# Reshaping a nanobody against a bacterial acylphosphatase

The target was a bacterial acylphosphatase, a small enzyme that hydrolyzes acyl phosphates. The site centered on its strand from Gln69 to Leu73, flanked by Ser10, Gly11 and Arg12 on one side and a helix bearing Lys58, Lys59, Ala62 and Ala63 on the other.

Target sequence: MHIARYFLISGRVQGVGYRYFAMRAANHYQLSGYVRNLISGQVEIIVEGQREAIEGFKKELAAGPYHAQVVQLEEKVLEISGRYQGFRIDY

Starting nanobody: QVQLVESGGGLVQAGGSLRLSCTASGRTFSIEIMAWFRQAPGKEREFLATVRWSDGSTYYMDSVKGRFTISRDKGKNTVYLQMDSLKPEDTAVYYCTAKDKSGKVPNYWGQGTQVTVSS

Predicted structure:
Amino acid sequence: MHIARYFLISGRVQGVGYRYFAMRAANHYQLSGYVRNLISGQVEIIVEGQREAIEGFKKELAAGPYHAQVVQLEEKVLEISGRYQGFRIDY
Amino acid sequence: QVQLVESGGGLVQAGGSLRLSCTASGRTFSIEIMAWFRQAPGKEREFLATVRWSDGSTYYMDSVKGRFTISRDKGKNTVYLQMDSLKPEDTAVYYCTAKDKSGKVPNYWGQGTQVTVSS
């Protein structure tokens, strides 16, 4: 089942390689979308793809790279847009 | 099920100090991280500081760095937030949260403790 999700990640999540970590995980699960740093200090992620792949990706996001401390992961359901080709870091 | 209980909130004048405590109780679990958030009236909940349980390493958001100190007591499953040089802008409900090593985030939240800083 092809779905779309928004994730908002709080904690020590900027300046720790989190965006690159997210991109590698998204590519592994063949997900499209983007990741970016927010001015609030949070990380924002949109993904589209298979439900089971997004569940695996979410587990990776919750763990984060070694130097991150992922304290909170918020999730929202989105309507599929179909506009993303691949996964990118949005600066 | 794990329960988090915050304490130590209250009314304090600007420039003053408070120390918050949050104790995790319930069935056995392995804490990975404990952290503090706050929510002021009409504002979104704000992440403040976190401590990694294994090595005690800490991280602070810029808004509180230098004024707040997070620490933990592993033997008591307790995290502390020492708040110094308090400002009226620090008025909020303060929440602790705990992430267990199972990887779910966030797993557990307290009910919060009110901190009010008068000018």

Every structure and binding outcome here came from computation, not experiment. A script chose the substitutions, building each variant on the best design so far. Substituted residues always belong to the nanobody, and the residues they touch to the target. Numbering is sequential along each chain, rather than by an antibody scheme.

## Thr50→Phe, Arg52→Phe, Tyr59→Pro

The first variant put phenylalanine in place of both Thr50 and Arg52, and proline in place of Tyr59, all in CDR2. Thr50 had hydrogen-bonded to the target's Gln69 and packed against Val71, Arg52 had grazed Tyr66, Ala68 and Gln69, and Tyr59 had rested on Arg12.

Predicted affinity declined sharply from the starting design. No reliable pose emerged, though phenylalanine cannot supply threonine's hydrogen bond, and proline may have distorted the strand.

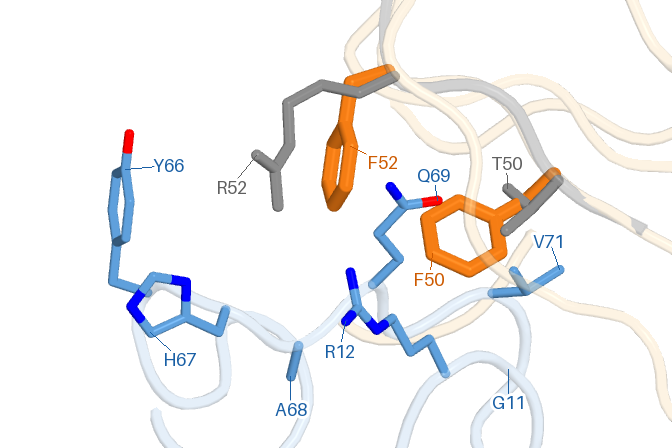
Phe50 and Phe52 overlaid on the earlier pose near target Arg12, Gln69 and Val71, with old side chains gray, new ones orange and target residues blue. These views use one predicted model apiece and draw its polar contacts as dashes; only those that persist from model to model count as bonds in the text.

## Ile33→Pro, Gly103→Ala, Pro106→Leu

Proline went in place of CDR1's Ile33, which had packed against the target's Gln69. In CDR3, alanine replaced Gly103, which had brushed Ala62, and leucine replaced Pro106, which had rested on Gln72.

Computed affinity was lower than for the best design so far. Pro33 only skimmed Gln69 through Val71, Ala103 grazed Lys59, and Leu106 made no lasting contact. Thinner packing probably explained the drop.

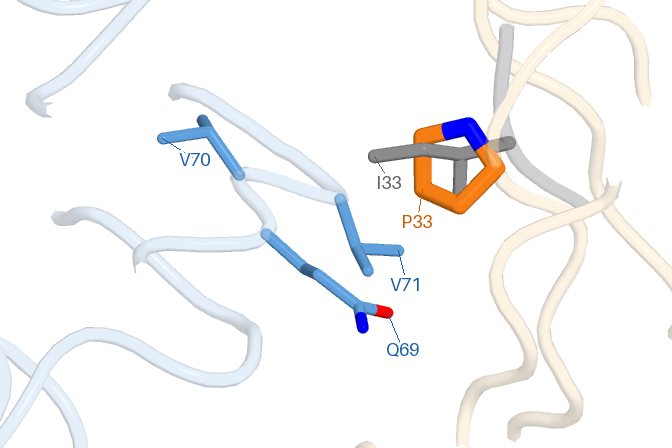
Proline in place of Ile33, beside target Gln69, Val70 and Val71.

## Ile33→Val, Arg52→His, Tyr59→Phe

Next came valine in place of Ile33, histidine in place of Arg52 and phenylalanine in place of Tyr59. The originals had met the target at Gln69, lightly around Ala68, and at Arg12, respectively.

The takeaway was that predicted binding deteriorated badly. Without a trustworthy pose, the cause remained unclear.

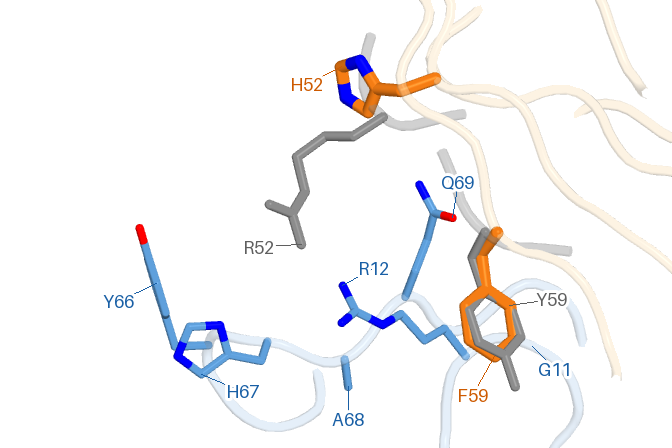
Phe59 and His52 near target Arg12, Ala68 and Gln69.

## Glu32→His, Tyr59→Phe, Asn107→Thr

This variant had histidine in place of Glu32, phenylalanine in place of Tyr59 and threonine in place of Asn107. Only Tyr59 had made steady contact, with the target's Arg12.

Following these substitutions, the nanobody was expected to bind more tightly, and all three were carried forward. Thr107 hydrogen-bonded to the target's Val71 backbone and Gln72. The nanobody's Trp109 also gained a bond to Gln72, while its Phe37 lost touch with that residue. Phe59 stayed on Arg12, and His32 made no steady contact. The new hydrogen bonds were the likeliest benefit.

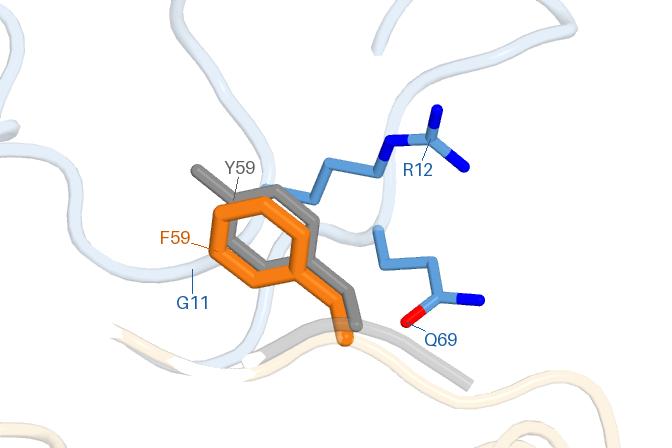
Phenylalanine in place of Tyr59, near target Gly11, Arg12 and Gln69.

## Ile33→Tyr, Ala35→Thr, Phe59→His

Tyrosine went in place of Ile33, threonine in place of Ala35 and histidine in place of Phe59. These had packed against the target's Gln69, Val71 and Arg12, respectively.

The modelled nanobody became far less sticky toward the target, with no dependable pose. Larger, more polar side chains may have fitted poorly around Val71.

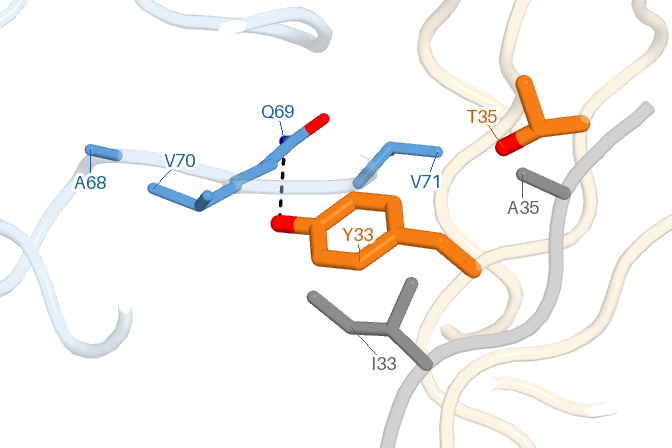
Tyr33 and Thr35 beside target Gln69, Val70 and Val71.

## Ile33→Leu, Lys104→Arg, Pro106→Val

Here leucine stood in place of Ile33, arginine in place of Lys104 and valine in place of Pro106. Ile33 had packed against the target's Gln69, while the others had no steady contact in the best design so far.

Predicted affinity improved, and the substitutions were kept. Leu33 reached Val71 as well as Gln69, perhaps because leucine branches farther from the backbone. Arg104 and Val106 held no steady contact, but may have adjusted the loop, since the nanobody's Val105 now packed against the target's Lys58.

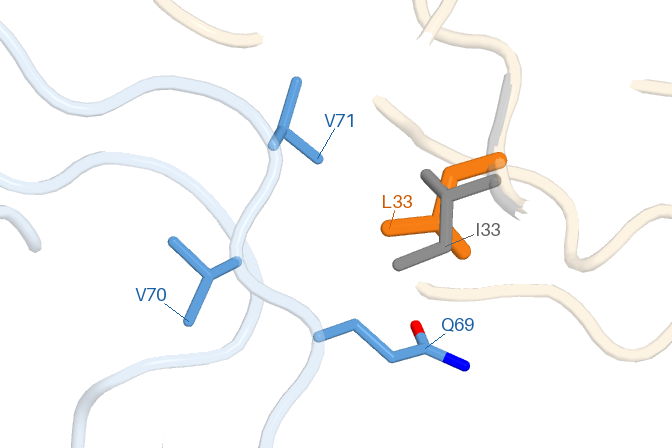
Leucine in place of Ile33, beside target Gln69, Val70 and Val71.

## Lys99→Tyr, Val105→Arg, Thr107→His

CDR3 received tyrosine in place of Lys99, arginine in place of Val105 and histidine in place of Thr107. Lys99 had hydrogen-bonded to the target's backbone at Ala62 and Val70, Val105 had packed against Lys58, Lys59 and Leu73, and Thr107 had bonded to Val71 and Gln72.

Computed affinity was far lower, and the pose uncertain. Tyrosine probably could not reproduce lysine's backbone bonds, and arginine may have been repelled by the target's lysines.

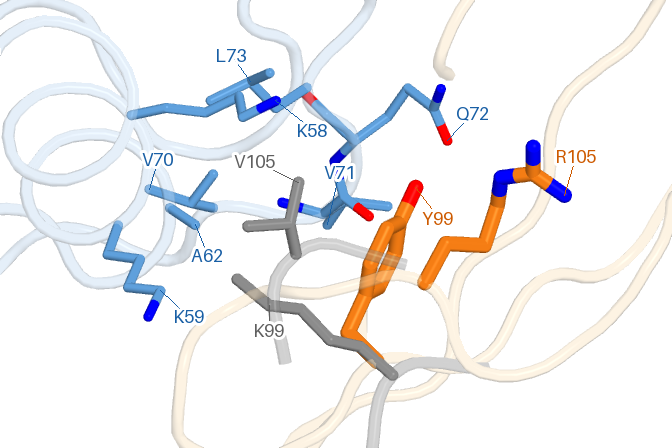
Arg105 and Tyr99 overlaid on the earlier pose near target Lys58, Lys59, Ala62 and Val70.

## Ser57→Asn, Asp100→Pro, Lys101→Ala

Asparagine went in place of CDR2's Ser57, which had grazed the target's Gln69. Proline replaced Asp100 and alanine replaced Lys101, neither of which had made lasting contact.

This time the takeaway was improved predicted binding, making this the best design so far. Asn57's longer amide side chain hydrogen-bonded to Gln69. Pro100 and Ala101 had no steady contacts, although proline may have stiffened CDR3.

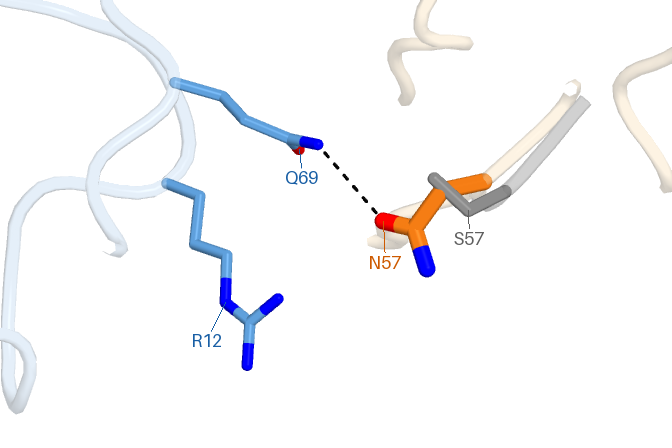
Asparagine in place of Ser57, near target Arg12 and Gln69.

## Leu33→His, Arg52→Gly, Phe59→Gly

This variant put histidine in place of Leu33 and glycine in place of both Arg52 and Phe59. Leu33 had covered the target's Gln69 and Val71, Arg52 had brushed Gln69, and Phe59 had rested on Gly11 and Arg12.

With these changes, the nanobody was expected to bind much less tightly. The pose shifted. His33 hydrogen-bonded to the target's Val70 backbone, Gly52 to Gln69 and His32 to the Tyr66 backbone, but Gly59 scarcely reached Arg12. Asn57 lost its bond to Gln69, and Lys99 its bond to Ala62. The new contacts apparently could not offset the losses.

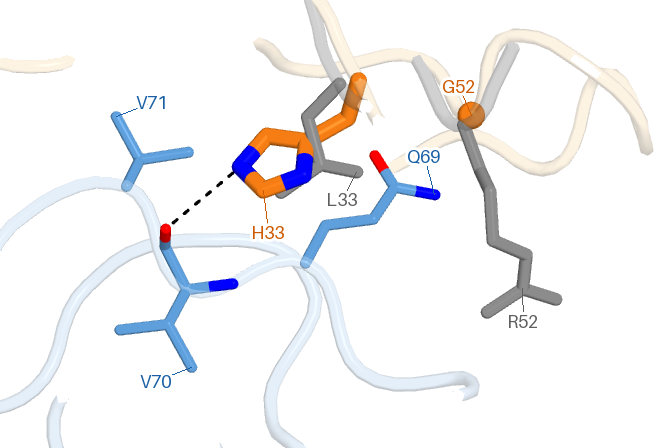
His33 and Gly52 near target Gln69, Val70 and Val71, with the old binder laid onto the new pose.

## Asn57→Ser, Phe59→Tyr, Arg104→Lys

Serine returned in place of Asn57, tyrosine in place of Phe59 and lysine in place of Arg104. The outgoing residues had, respectively, bonded to the target's Gln69, covered Gly11 and Arg12, and grazed Ala62.

The modelled nanobody was about as sticky as before, so the best design so far stayed. Ser57 gave up the hydrogen bond, Tyr59 packed only on Arg12, and Lys104 still grazed Ala62. This suggested that Asn57's bond mattered little, and that Pro100 or Ala101 had contributed to the earlier gain.

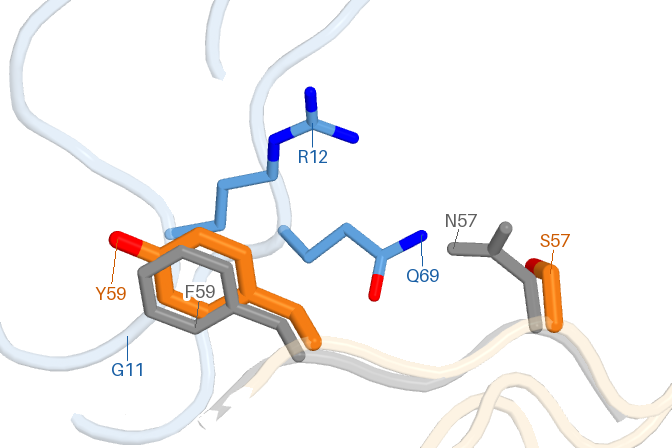
Tyr59 and Ser57 near target Gly11, Arg12 and Gln69.

## Phe59→Gln, Ser102→Asp, Thr107→Leu

Glutamine went in place of Phe59, aspartate in place of Ser102 and leucine in place of Thr107. Phe59 had covered the target's Gly11 and Arg12, Ser102 had shared a backbone hydrogen bond with Ala63, and Thr107 had bonded to Val71 and Gln72.

Predicted affinity declined steeply, leaving no credible pose. Losing both the aromatic ring and threonine's hydroxyl was a plausible cause.

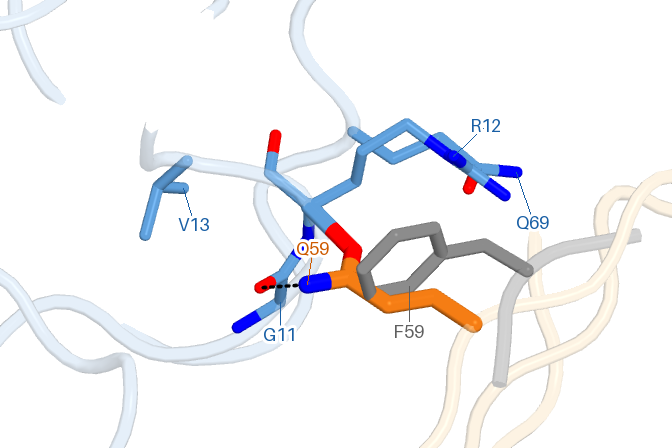
Glutamine in place of Phe59, near target Gly11, Arg12 and Val13.

## Asn57→Ser, Phe59→Tyr, Thr107→Gly

Serine again stood in place of Asn57 and tyrosine in place of Phe59, now with glycine in place of Thr107. The old residues had engaged the target's Gln69, its Gly11 and Arg12, and its Val71 and Gln72, respectively.

Computed affinity was lower. Ser57 and Tyr59 behaved as before, but Gly107 made no steady contact, and the nanobody's Trp109 lost its bond to Gln72. Since Ser57 and Tyr59 had been tolerated alongside Lys104, removing Thr107 was the likely cause.

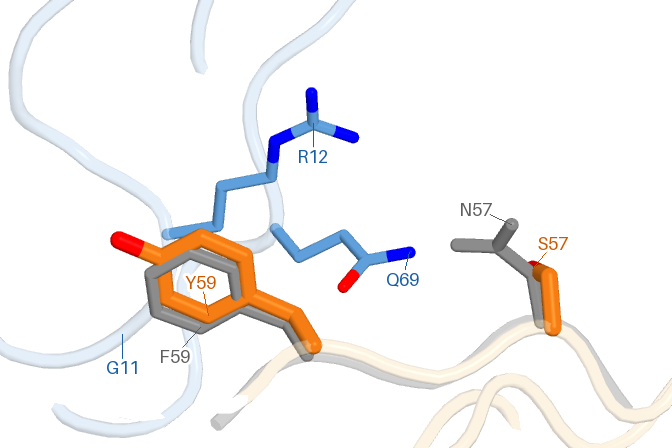
Tyr59 and Ser57 beside target Gly11, Arg12 and Gln69.

## Leu33→Pro, Ala101→Lys, Gly103→Ser

Proline went in place of Leu33, which had covered the target's Gln69 and Val71. Lysine replaced Ala101, which lacked steady contacts, and serine replaced Gly103, which had skimmed Lys59, Ala62 and Ala63.

The upshot was that predicted binding deteriorated. Pro33 packed only on Val71, and Lys99 traded its Val70 hydrogen bond for packing against Val70 and Val71. Lys101 and Ser103 added no contacts. Proline again seemed to cover the strand poorly.

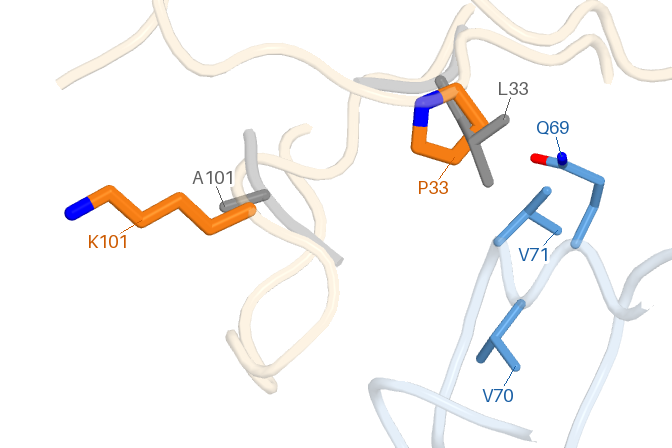
Pro33 and Lys101 shown with target Gln69, Val70 and Val71.

## Leu33→Trp, Thr97→Ser, Lys99→Tyr

Next came tryptophan in place of Leu33, serine in place of CDR3's Thr97 and tyrosine in place of Lys99. Leu33 had packed against the target's Gln69 and Val71, Thr97 had grazed Val71, and Lys99 had bonded to the Ala62 and Val70 backbones.

Afterward, the nanobody was expected to bind far less tightly. No convincing pose emerged, perhaps because the bulky rings crowded the target's strand.

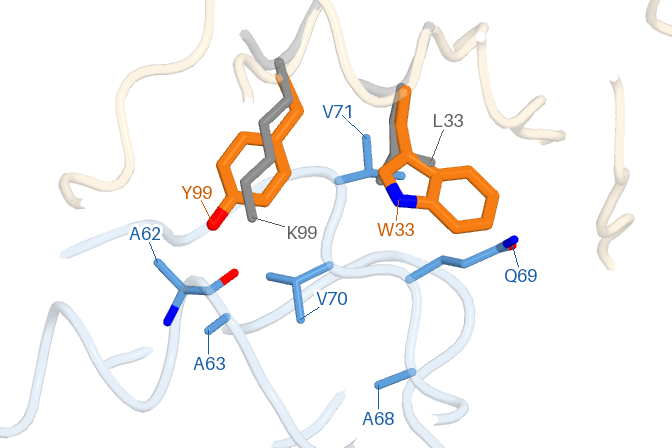
Tyr99 and Trp33 overlaid on the earlier pose near target Ala62, Gln69, Val70 and Val71.

## Leu33→Trp, Phe59→Glu, Thr97→Leu

Tryptophan in place of Leu33 came with glutamate in place of Phe59 and leucine in place of Thr97. Leu33 had covered the target's Gln69 and Val71, Phe59 had covered Gly11 and Arg12, and Thr97 had brushed Val71.

These left the modelled nanobody much less sticky, without a reliable pose. Any attraction between glutamate and Arg12 apparently failed to outweigh lost packing or added bulk.

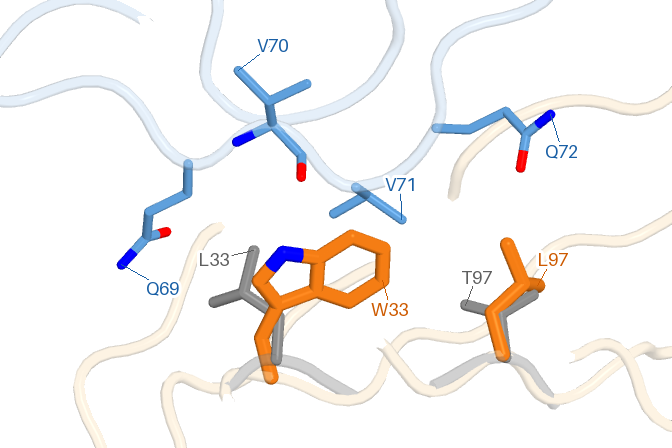
Trp33 and Leu97 overlaid on the earlier pose near target Gln69, Val71 and Gln72.

## Phe59→Asn, Gly103→Asp, Val105→Glu

This variant had asparagine in place of Phe59, aspartate in place of Gly103 and glutamate in place of Val105. Phe59 had rested on the target's Gly11 and Arg12, Gly103 had skimmed its helix, and Val105 had packed against Lys58 and Ala62.

Predicted affinity declined. Glu105 formed a salt bridge with Lys58 but sat near the target's like-charged Glu55. Asn59 kept only Arg12, and Asp103 made no steady contact. Lys99 and Ser102 lost their bonds to the target's backbone, probably costing more than the salt bridge returned.

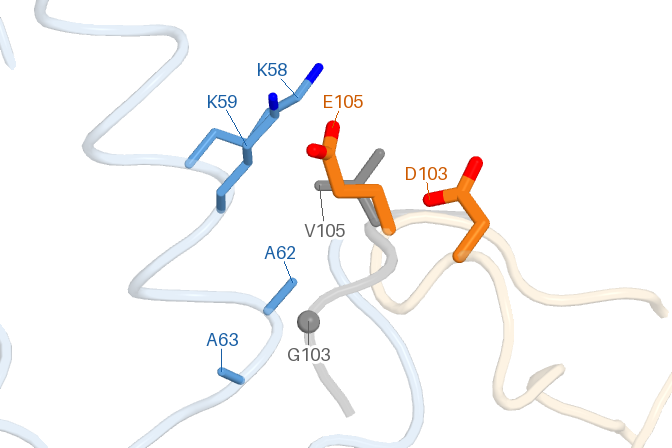
Glu105 and Asp103 near target Lys58, Lys59, Ala62 and Ala63.

## Arg52→Tyr, Phe59→Leu, Gly103→Arg

Tyrosine went in place of Arg52, leucine in place of Phe59 and arginine in place of Gly103. Arg52 had grazed the target's Gln69, Phe59 had covered Gly11 and Arg12, and Gly103 had skimmed Lys59, Ala62 and Ala63.

Computed affinity was much lower, with no trustworthy pose. Arginine may have been too large and positive beside the target's Lys59, though the other substitutions could equally have been responsible.

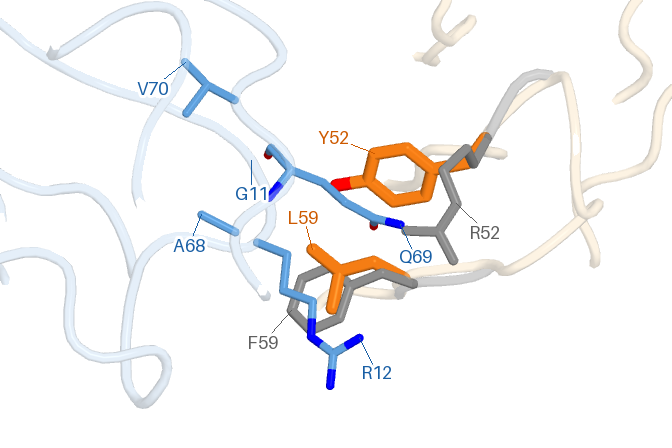
Leu59 and Tyr52 overlaid on the earlier pose near target Gly11, Arg12 and Gln69.

## Leu33→Ile, Phe59→Glu, Lys99→Tyr

Isoleucine returned in place of Leu33, with glutamate in place of Phe59 and tyrosine in place of Lys99. The old residues had engaged the target's Gln69 and Val71, its Gly11 and Arg12, and its Ala62 and Val70 backbones, respectively.

The takeaway was a severe loss of predicted binding, and the pose was uncertain. Earlier designs had accommodated Ile33, so suspicion fell on Glu59 and Tyr99.

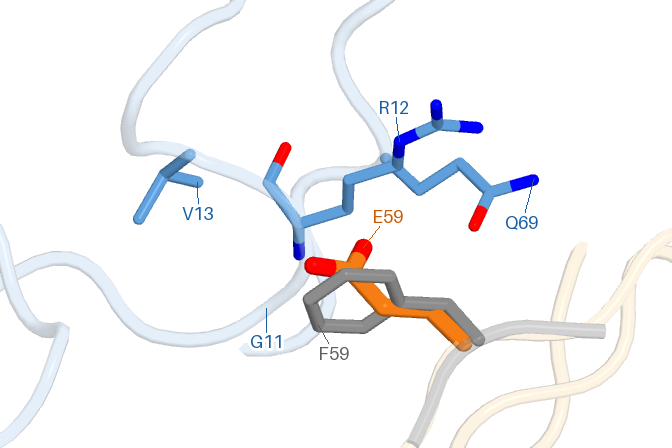
Glutamate in place of Phe59, overlaid on the earlier pose near target Gly11, Arg12 and Val13.

## Ala35→Ile, Arg104→Ile, Thr107→Phe

Isoleucine went in place of both Ala35 and Arg104, and phenylalanine in place of Thr107. Ala35 had packed against the target's Val71, Arg104 had grazed Ala62, and Thr107 had bonded to Val71 and Gln72.

Following these substitutions, the nanobody was expected to bind far less tightly. Ile35 and Phe107 both packed against Val71, Ile104 made no steady contact, and Asn57 gained a bond to Arg12. However, Thr107's bonds were gone, and Leu33, Phe37 and Val105 lost their packing on the target's Val71, Ser10 and Lys58, respectively. Extra bulk probably pushed those neighbors away.

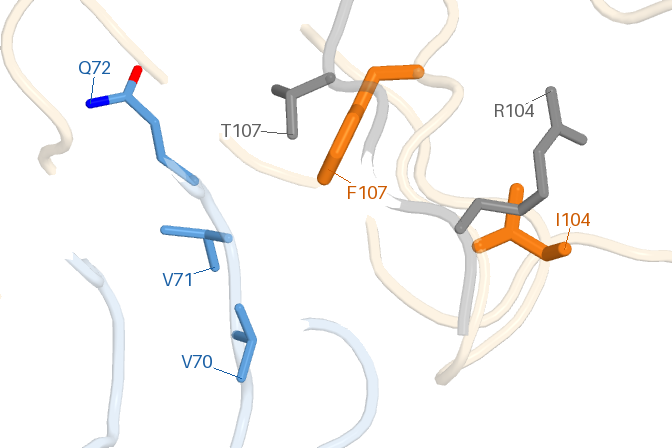
Phe107 and Ile104 shown with target Val70, Val71 and Gln72.

## The best design and what this target wants

The best design overall was the variant that introduced Asn57, Pro100 and Ala101, inheriting His32, Leu33, Phe59, Arg104, Val106 and Thr107. Its predicted binding was far better than the starting nanobody's, with a confidently modelled interface.

Final nanobody: QVQLVESGGGLVQAGGSLRLSCTASGRTFSIHLMAWFRQAPGKEREFLATVRWSDGNTFYMDSVKGRFTISRDKGKNTVYLQMDSLKPEDTAVYYCTAKPASGRVVTYWGQGTQVTVSS

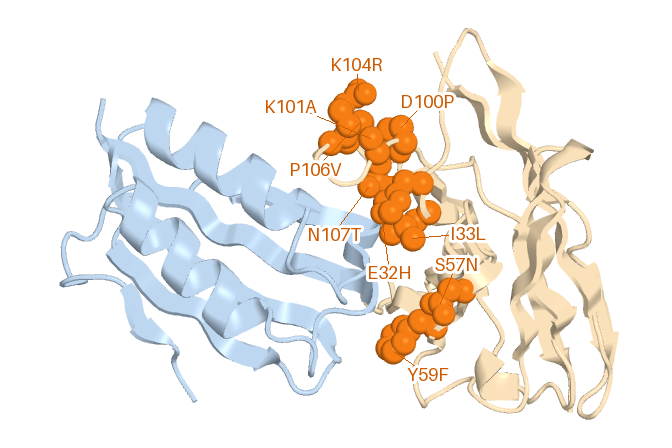
The final complex, with the target pale blue, the binder pale orange and side chains that differ from the start as orange spheres.

The predictions favored a snug nonpolar cradle around the target's Val71, formed by the nanobody's Leu33, Ala35 and Thr50 with framework Phe37 and Phe47. They also favored hydrogen bonds from CDR3: a long lysine at 99 reaching the target's Ala62 and Val70 backbones, Ser102's backbone meeting Ala63, and a small hydroxyl-bearing threonine at 107 engaging Val71 and, alongside Trp109, Gln72. At the edges, phenylalanine or tyrosine at 59 suited the target's Arg12, and valine at 105 suited its helix. Positions 57 and 104 tolerated conservative swaps.

The predictions disfavored proline or aromatic rings at 33, anything larger than alanine at 35, tyrosine at 99, charge at 105, and replacing Gly103 or Thr107. Every variant that replaced Arg52 also fared far worse, which its light contacts did not explain. Because substitutions always came in groups, these preferences remained inferences, but the computed results favored preserving close packing and backbone hydrogen bonds over adding bulk or charge.